Side-chain replacements in a minibinder against a Wzt carbohydrate-binding domain

The target is a Wzt carbohydrate-binding domain-containing protein from Pseudomonadota, possibly represented here by a single domain. The site spans strand residues, including the stretches I65–Q69 and N129–Q132, and neighbouring loops. A 74-residue minibinder meets it with its second helix and second strand.

Target sequence: MLRIGSPIQVFKFNPDAASFGKGGAHLTDVEFFDEHGAPLAWVVGGEQVTLRVSVYAEMSLSSPIIGFQIRDKLGQTLFGDNTFLSYCDNPVYCDSGSTISADFTFLMPMLPGGDYSVSAAVAEGTQENHVQLHWMHEALVFKSEASSVSTGLIGIPMLDIALNARSAHADEQTPQ

Starting binder sequence: MEKKELSKLENVTYEEVKRAFNKYDLPYDLLMESFNMFGGITRIEYEAGGKKYEIKLSRTADPDKISVEIKEIL

A model of the two together, with the target as the first chain:
Amino acid sequence: MLRIGSPIQVFKFNPDAASFGKGGAHLTDVEFFDEHGAPLAWVVGGEQVTLRVSVYAEMSLSSPIIGFQIRDKLGQTLFGDNTFLSYCDNPVYCDSGSTISADFTFLMPMLPGGDYSVSAAVAEGTQENHVQLHWMHEALVFKSEASSVSTGLIGIPMLDIALNARSAHADEQTPQ
Amino acid sequence: MEKKELSKLENVTYEEVKRAFNKYDLPYDLLMESFNMFGGITRIEYEAGGKKYEIKLSRTADPDKISVEIKEIL
């Protein structure tokens, strides 16, 4: 069965993307990988991908939280996630001079034609008291080519599509 | 490190926060996107116009209202 959807073009991490934060840690990479762990070459939507956000810690971090958001060119957040809820009861400690990464594995939606970006960040603390250490706007930018497969903000792959018709005149037979 | 309180708005609308940010040339859209990424209470340090700011954003019981504190880091 042929996939229906736009190829997604993924660009390299932009270390010069606009950023802010208190410092003490910084993003070193944001990259998509395919289901085999290789750098993503292209995607049509609906397949499994991993988005890795990599961080270098200049200081020890007691409760690092890493997050991302994918946005369209109008600035609308399409989806995103972060590591807080998964690790709030068992934080991952990170020594000064270490690296830490978060892997977000999901099924890539079908994206209408247009420009998209990944913003990503690392924060330190808890839900009630965290500080942004490094937030990057458009750390990764990618483009989806035009597609007729989605009419909304994103497309969901259908497992099946069936069209059924019922005659108003059941039992009528076509004459020979 | 000394901090000078510039604004403290509690249980205000997003439009009121936008006006407070505009008063100090703080980028409302970017700072709110940073706030929305993690949830909860967020502290952001931001440098603009040769000054450093600490911005604290908190959610309230009313989903249409938030609280903000803006301080200059001296």

All structures and changes in binding described here come from computational prediction, not from laboratory measurement. Each round alters the reference, meaning the best design so far, and is compared with it. Replacements are always in the binder.

The first round makes the helix replacement L30Q, and predicted binding is essentially unchanged. The leucine lies against target H137, while the glutamine touches both H137 and W135. The position appears to tolerate a polar side chain, but the starting design remains the reference.

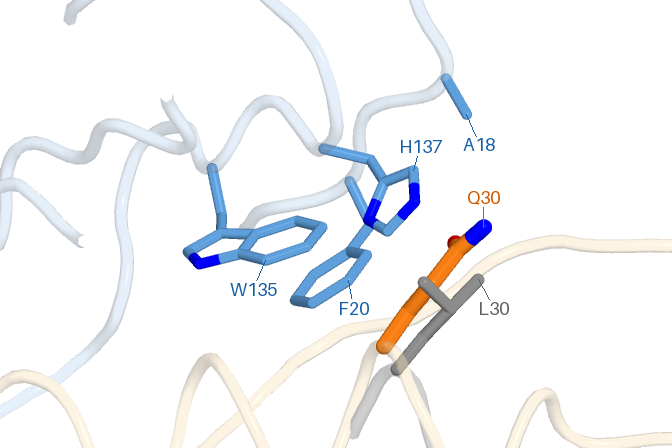
L30Q beside target F20, W135 and H137, with the old side chain gray, the new one orange and target residues blue. Throughout, dashed lines are the polar contacts of just the one model drawn; the text counts only contacts that most of the models share.

F38H/Y46K comes next and leaves predicted binding about level, so it is not kept. In the helix, F38 fills a largely nonpolar patch that includes target I65, I66, G67, A121, A123 and H130, of which histidine reaches only I65 and H130. On the strand, K46 touches target F20 as the tyrosine did. Binder N36 gains a hydrogen bond to target Q69, while those to target N82 and Q127 disappear. The contacts do not explain why these losses cost so little.

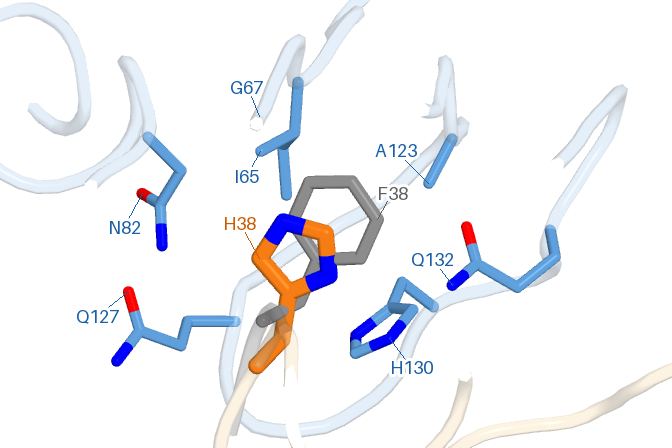
F38H with target I65, G67, N82, A123, H130 and Q132.

With I41T, the design is expected to be a stronger binder. This strand residue already pairs its backbone with target Q127 and H130. Threonine keeps that pairing and turns a simple contact with target E128 into a further backbone hydrogen bond. It is branched like isoleucine and suits a strand, but is smaller and polar, which plausibly fits this polar loop better. I41T enters the reference.

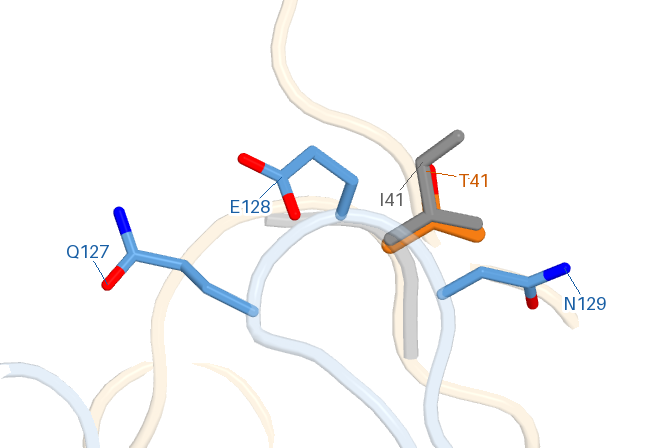
I41T next to target Q127, E128 and N129.

Further along the strand, R43Q makes no appreciable difference to predicted binding. Glutamine loses the arginine's hydrogen bond to target N129 but retains the contact with V131 and the backbone pairing with H130 and Q132. The backbone seems to do the important work here, and R43 stays.

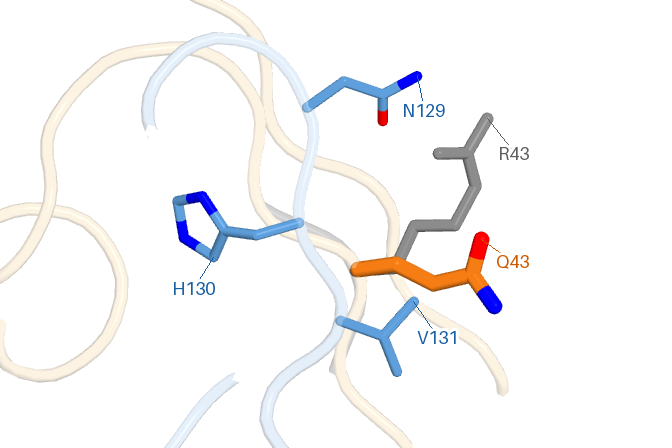
R43Q alongside target N129, H130 and V131.

Round five combines S34E/T42S, and predicted binding is much weaker. In the helix, S34 sits between target F20 and W135 and hydrogen bonds to Q132, partly through the backbone. Glutamate keeps a bond to Q132 but loses the backbone one, and binder M37 leaves target A121. On the strand, S42 still bonds to target H130 but lacks the threonine's contact with Q132. A long, charged side chain may crowd the helix, although the two replacements cannot be separated. Both are discarded.

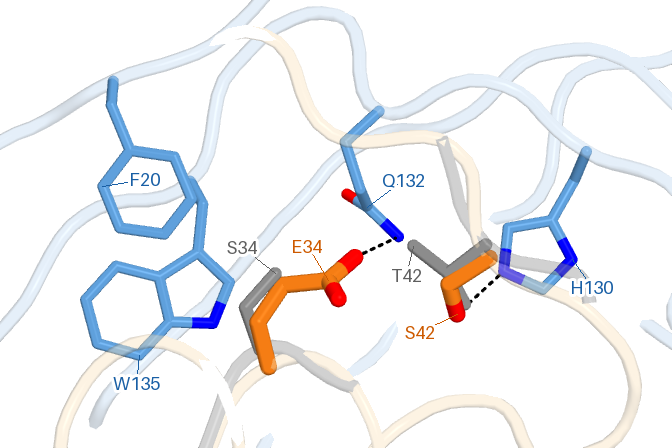
S34E/T42S with target F20, H130, Q132 and W135.

For E45Q, on the strand, predicted binding stays much the same. Either side chain rests against target K22, and the glutamine variant also has a backbone hydrogen bond to target G21. The negative charge apparently contributes little despite the nearby lysine, and the reference is unchanged.

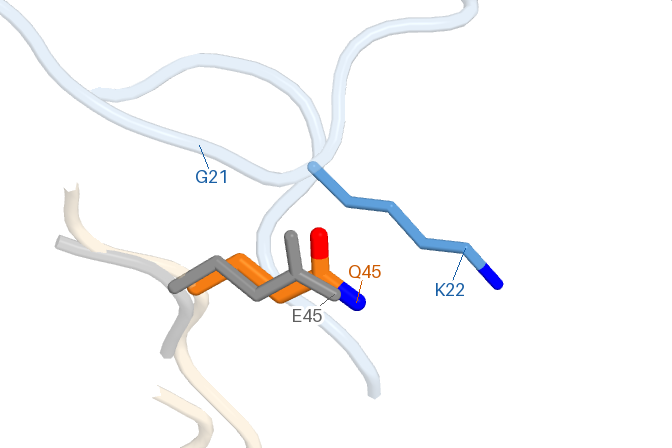
E45Q near target G21 and K22.

The helix pair L30A/S34Q is expected to give a weaker binder. A30 keeps the leucine's current contact with target F20 but trades H137 for W135. Q34 still touches target F20 and W135, yet the hydrogen bonds to Q132 are gone, and binder M37 loses W135. Extra bulk at position 34 is again a possible cause, though the shortened residue 30 may contribute. Neither is carried forward.

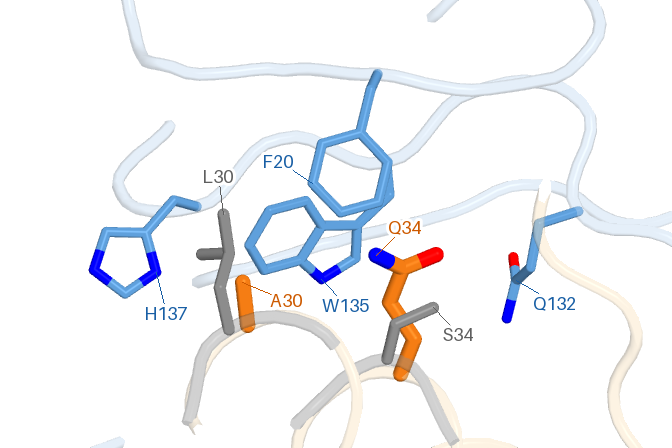
L30A/S34Q among target F20, Q132, W135 and H137.

Round eight introduces M37I, for which predicted binding is stronger. This helix residue lies across target G67, F68, Q69, A120, A121 and W135, with a backbone hydrogen bond to N82. Isoleucine preserves all of these and gives up target S119, while binder L30 loses F20. The contacts therefore do not account for the gain, though a less flexible hydrophobic side chain may be easier to fix in place. M37I is adopted.

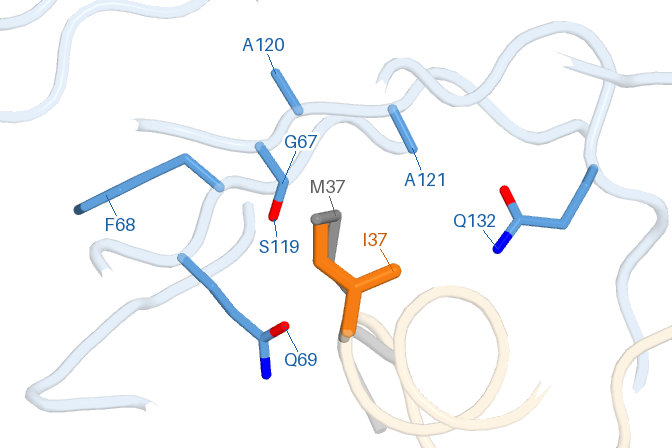
M37I over target G67, F68, Q69, S119, A120 and A121.

E45Q is then tested on the updated reference, and predicted binding hardly moves. As before, the contact with target K22 persists and a backbone bond to G21 appears. The glutamate is retained.

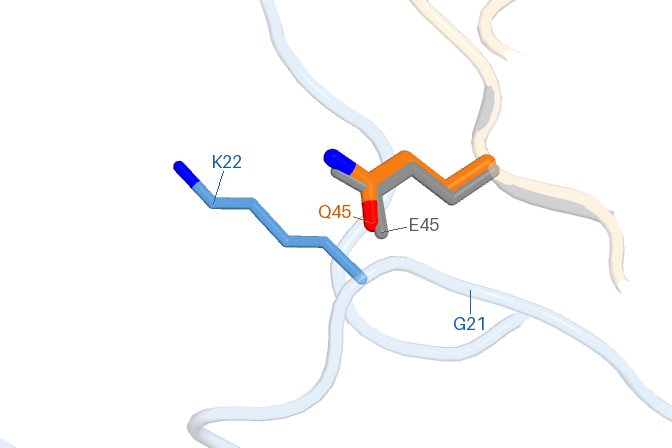
E45Q with target G21 and K22.

G40K, in the loop leading into the binder's strand, is expected to make a far weaker binder. The glycine only grazes target Q127 and E128, whereas lysine forms a backbone hydrogen bond with Q127 and a salt bridge with E128. These look attractive, but binder S34 loses a hydrogen bond to target Q132. Glycine can adopt backbone angles that strain other residues, so this turn may depend on it. G40 is kept.

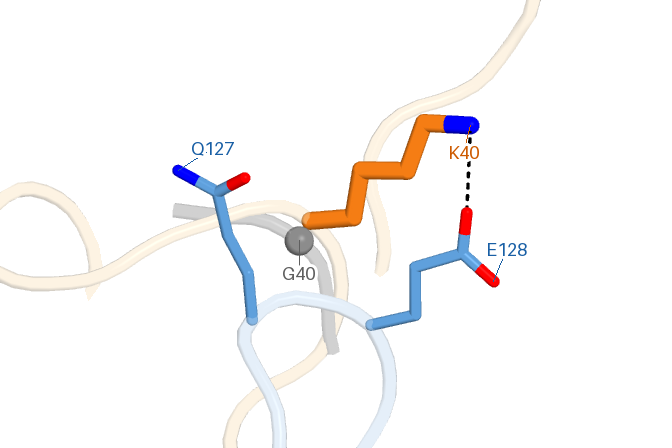
G40K beside target Q127 and E128.

Round eleven tests S34A, and predicted binding is stronger. Alanine cannot make the serine's side-chain hydrogen bond to target Q132, but it keeps the backbone bond and the contacts with F20 and W135. Binder T42 now hydrogen bonds to Q132, and L30 regains F20. A small, nonpolar, helix-favoring residue seems well suited to the space between these aromatic rings. This design becomes the reference.

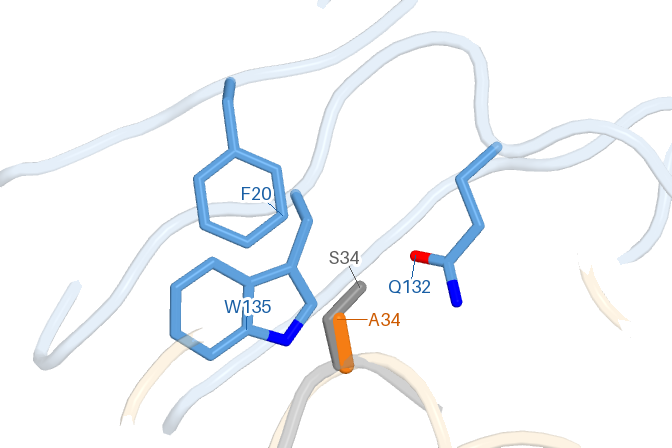
S34A with target F20, Q132 and W135.

Predicted binding for E33S/F38H, both in the helix, is weaker. E33 lies against target W135, forms a salt bridge with R71 and hydrogen bonds to H137; serine instead makes only hydrogen bonds, to R71 and Q69. H38 gains polar bonds to target N82, Q127 and Q132 but loses the phenylalanine's contacts with G67, V122 and A123. Either the lost salt bridge or the reduced nonpolar contact could be responsible, and the pair is dropped.

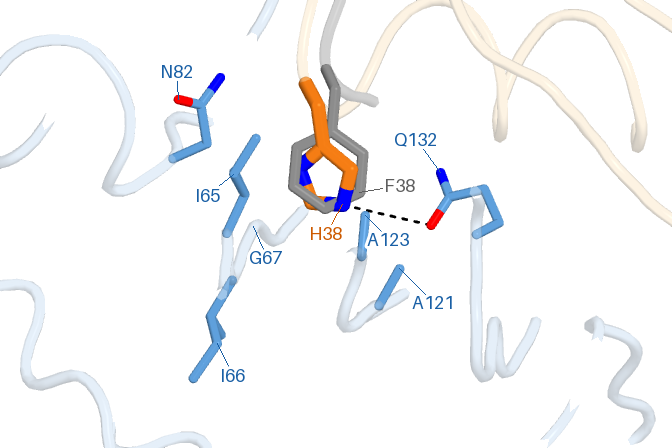
F38H amid target I65, I66, G67, N82, A121 and A123.

With A34L alone, the design is expected to be a much weaker binder. Leucine still touches target F20 and W135, but it presses against Q132 and the backbone bond to that residue is lost. Binder I37 also leaves target F68 and A120, and L30 leaves F20. Because leucine is nonpolar like alanine, size is the likely problem, a reading consistent with the glutamate and glutamine variants. A34 remains.

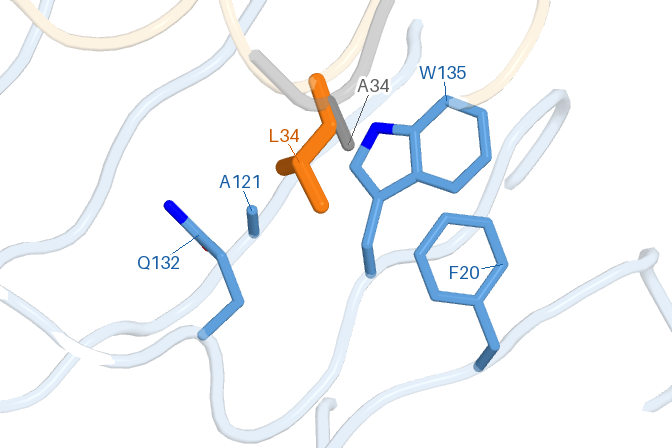
A34L against target F20, A121, Q132 and W135.

Round fourteen pairs L30N/R59Q, and the result is expected to be a stronger binder. N30 keeps the leucine's contacts with target F20 and W135 but not H137, while loop position 59 has no persistent target contact before or after. Binder E33 gains a hydrogen bond to target S119 and F38 a backbone bond to Q127, although I37 loses F68, A121 and W135. The helix may settle somewhat differently, but neither replacement can be credited alone. Both join the reference.

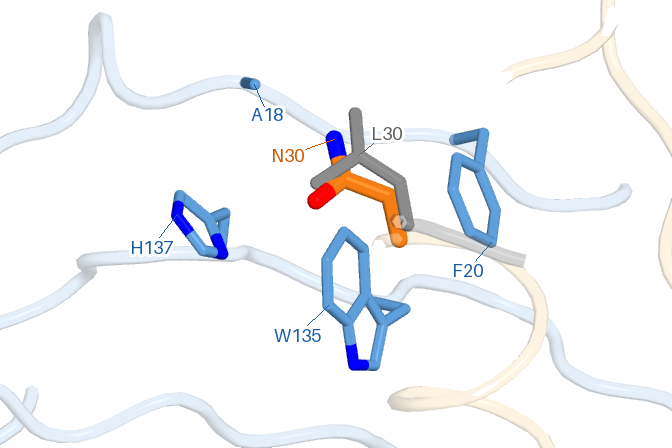
L30N near target A18, F20, W135 and H137.

When F38H is made by itself, predicted binding is weaker. Histidine keeps the backbone bond to target Q127 but loses I66, G67 and Q132. Binder I37 recovers some contacts, while the hydrogen bonds from binder T42 to target Q132 and from E45 to G21 vanish. The larger, nonpolar ring probably fills this patch better, although the level result with F38H/Y46K suggests that the cost depends on context. F38 stays.

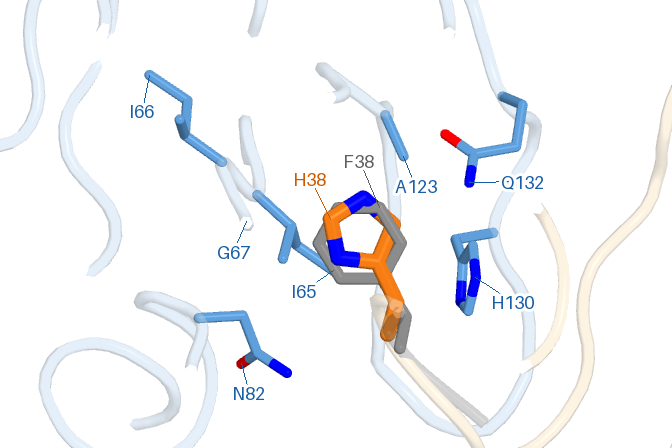
F38H with target I65, I66, G67, A123, H130 and Q132.

The best design overall is thus the one from round fourteen, carrying L30N/S34A/M37I/I41T/R59Q. It is expected to be a much stronger binder than the starting design, and its interface is predicted with confidence.

Final binder sequence: MEKKELSKLENVTYEEVKRAFNKYDLPYDNLMEAFNIFGGTTRIEYEAGGKKYEIKLSQTADPDKISVEIKEIL

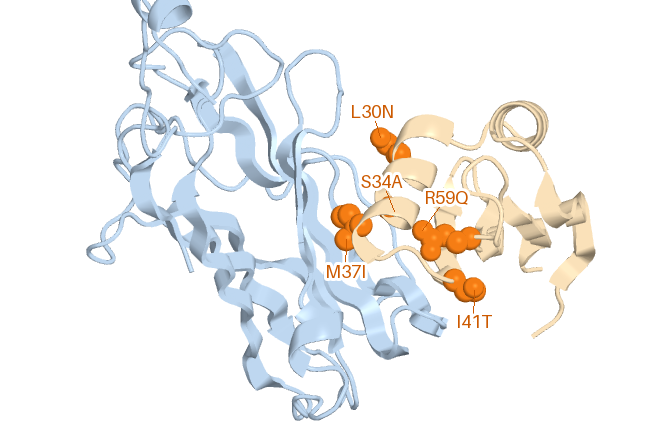
The final complex, with the target pale blue, the binder pale orange and side chains that differ from the start as orange spheres.

For this target, the predictions favor a binder whose helix covers the nonpolar surface while its strand pairs with the target's backbone. In the helix they favor phenylalanine at 38 over target I65–G67 and A121, isoleucine at 37 beside it, and alanine at 34 between target F20 and W135. Glutamate at 33 complements target R71, though it was never tested alone, and position 30 accepts polar side chains. In the strand, positions 41 to 43 supply hydrogen bonds along target Q127–Q132, with threonine preferred to isoleucine at 41, while glutamine does about as well as the charged residues at 43 and 45. The predictions argue against bulk at 34, against histidine at 38 in most contexts tried, and against exchanging G40 for lysine, even though that exchange adds a salt bridge.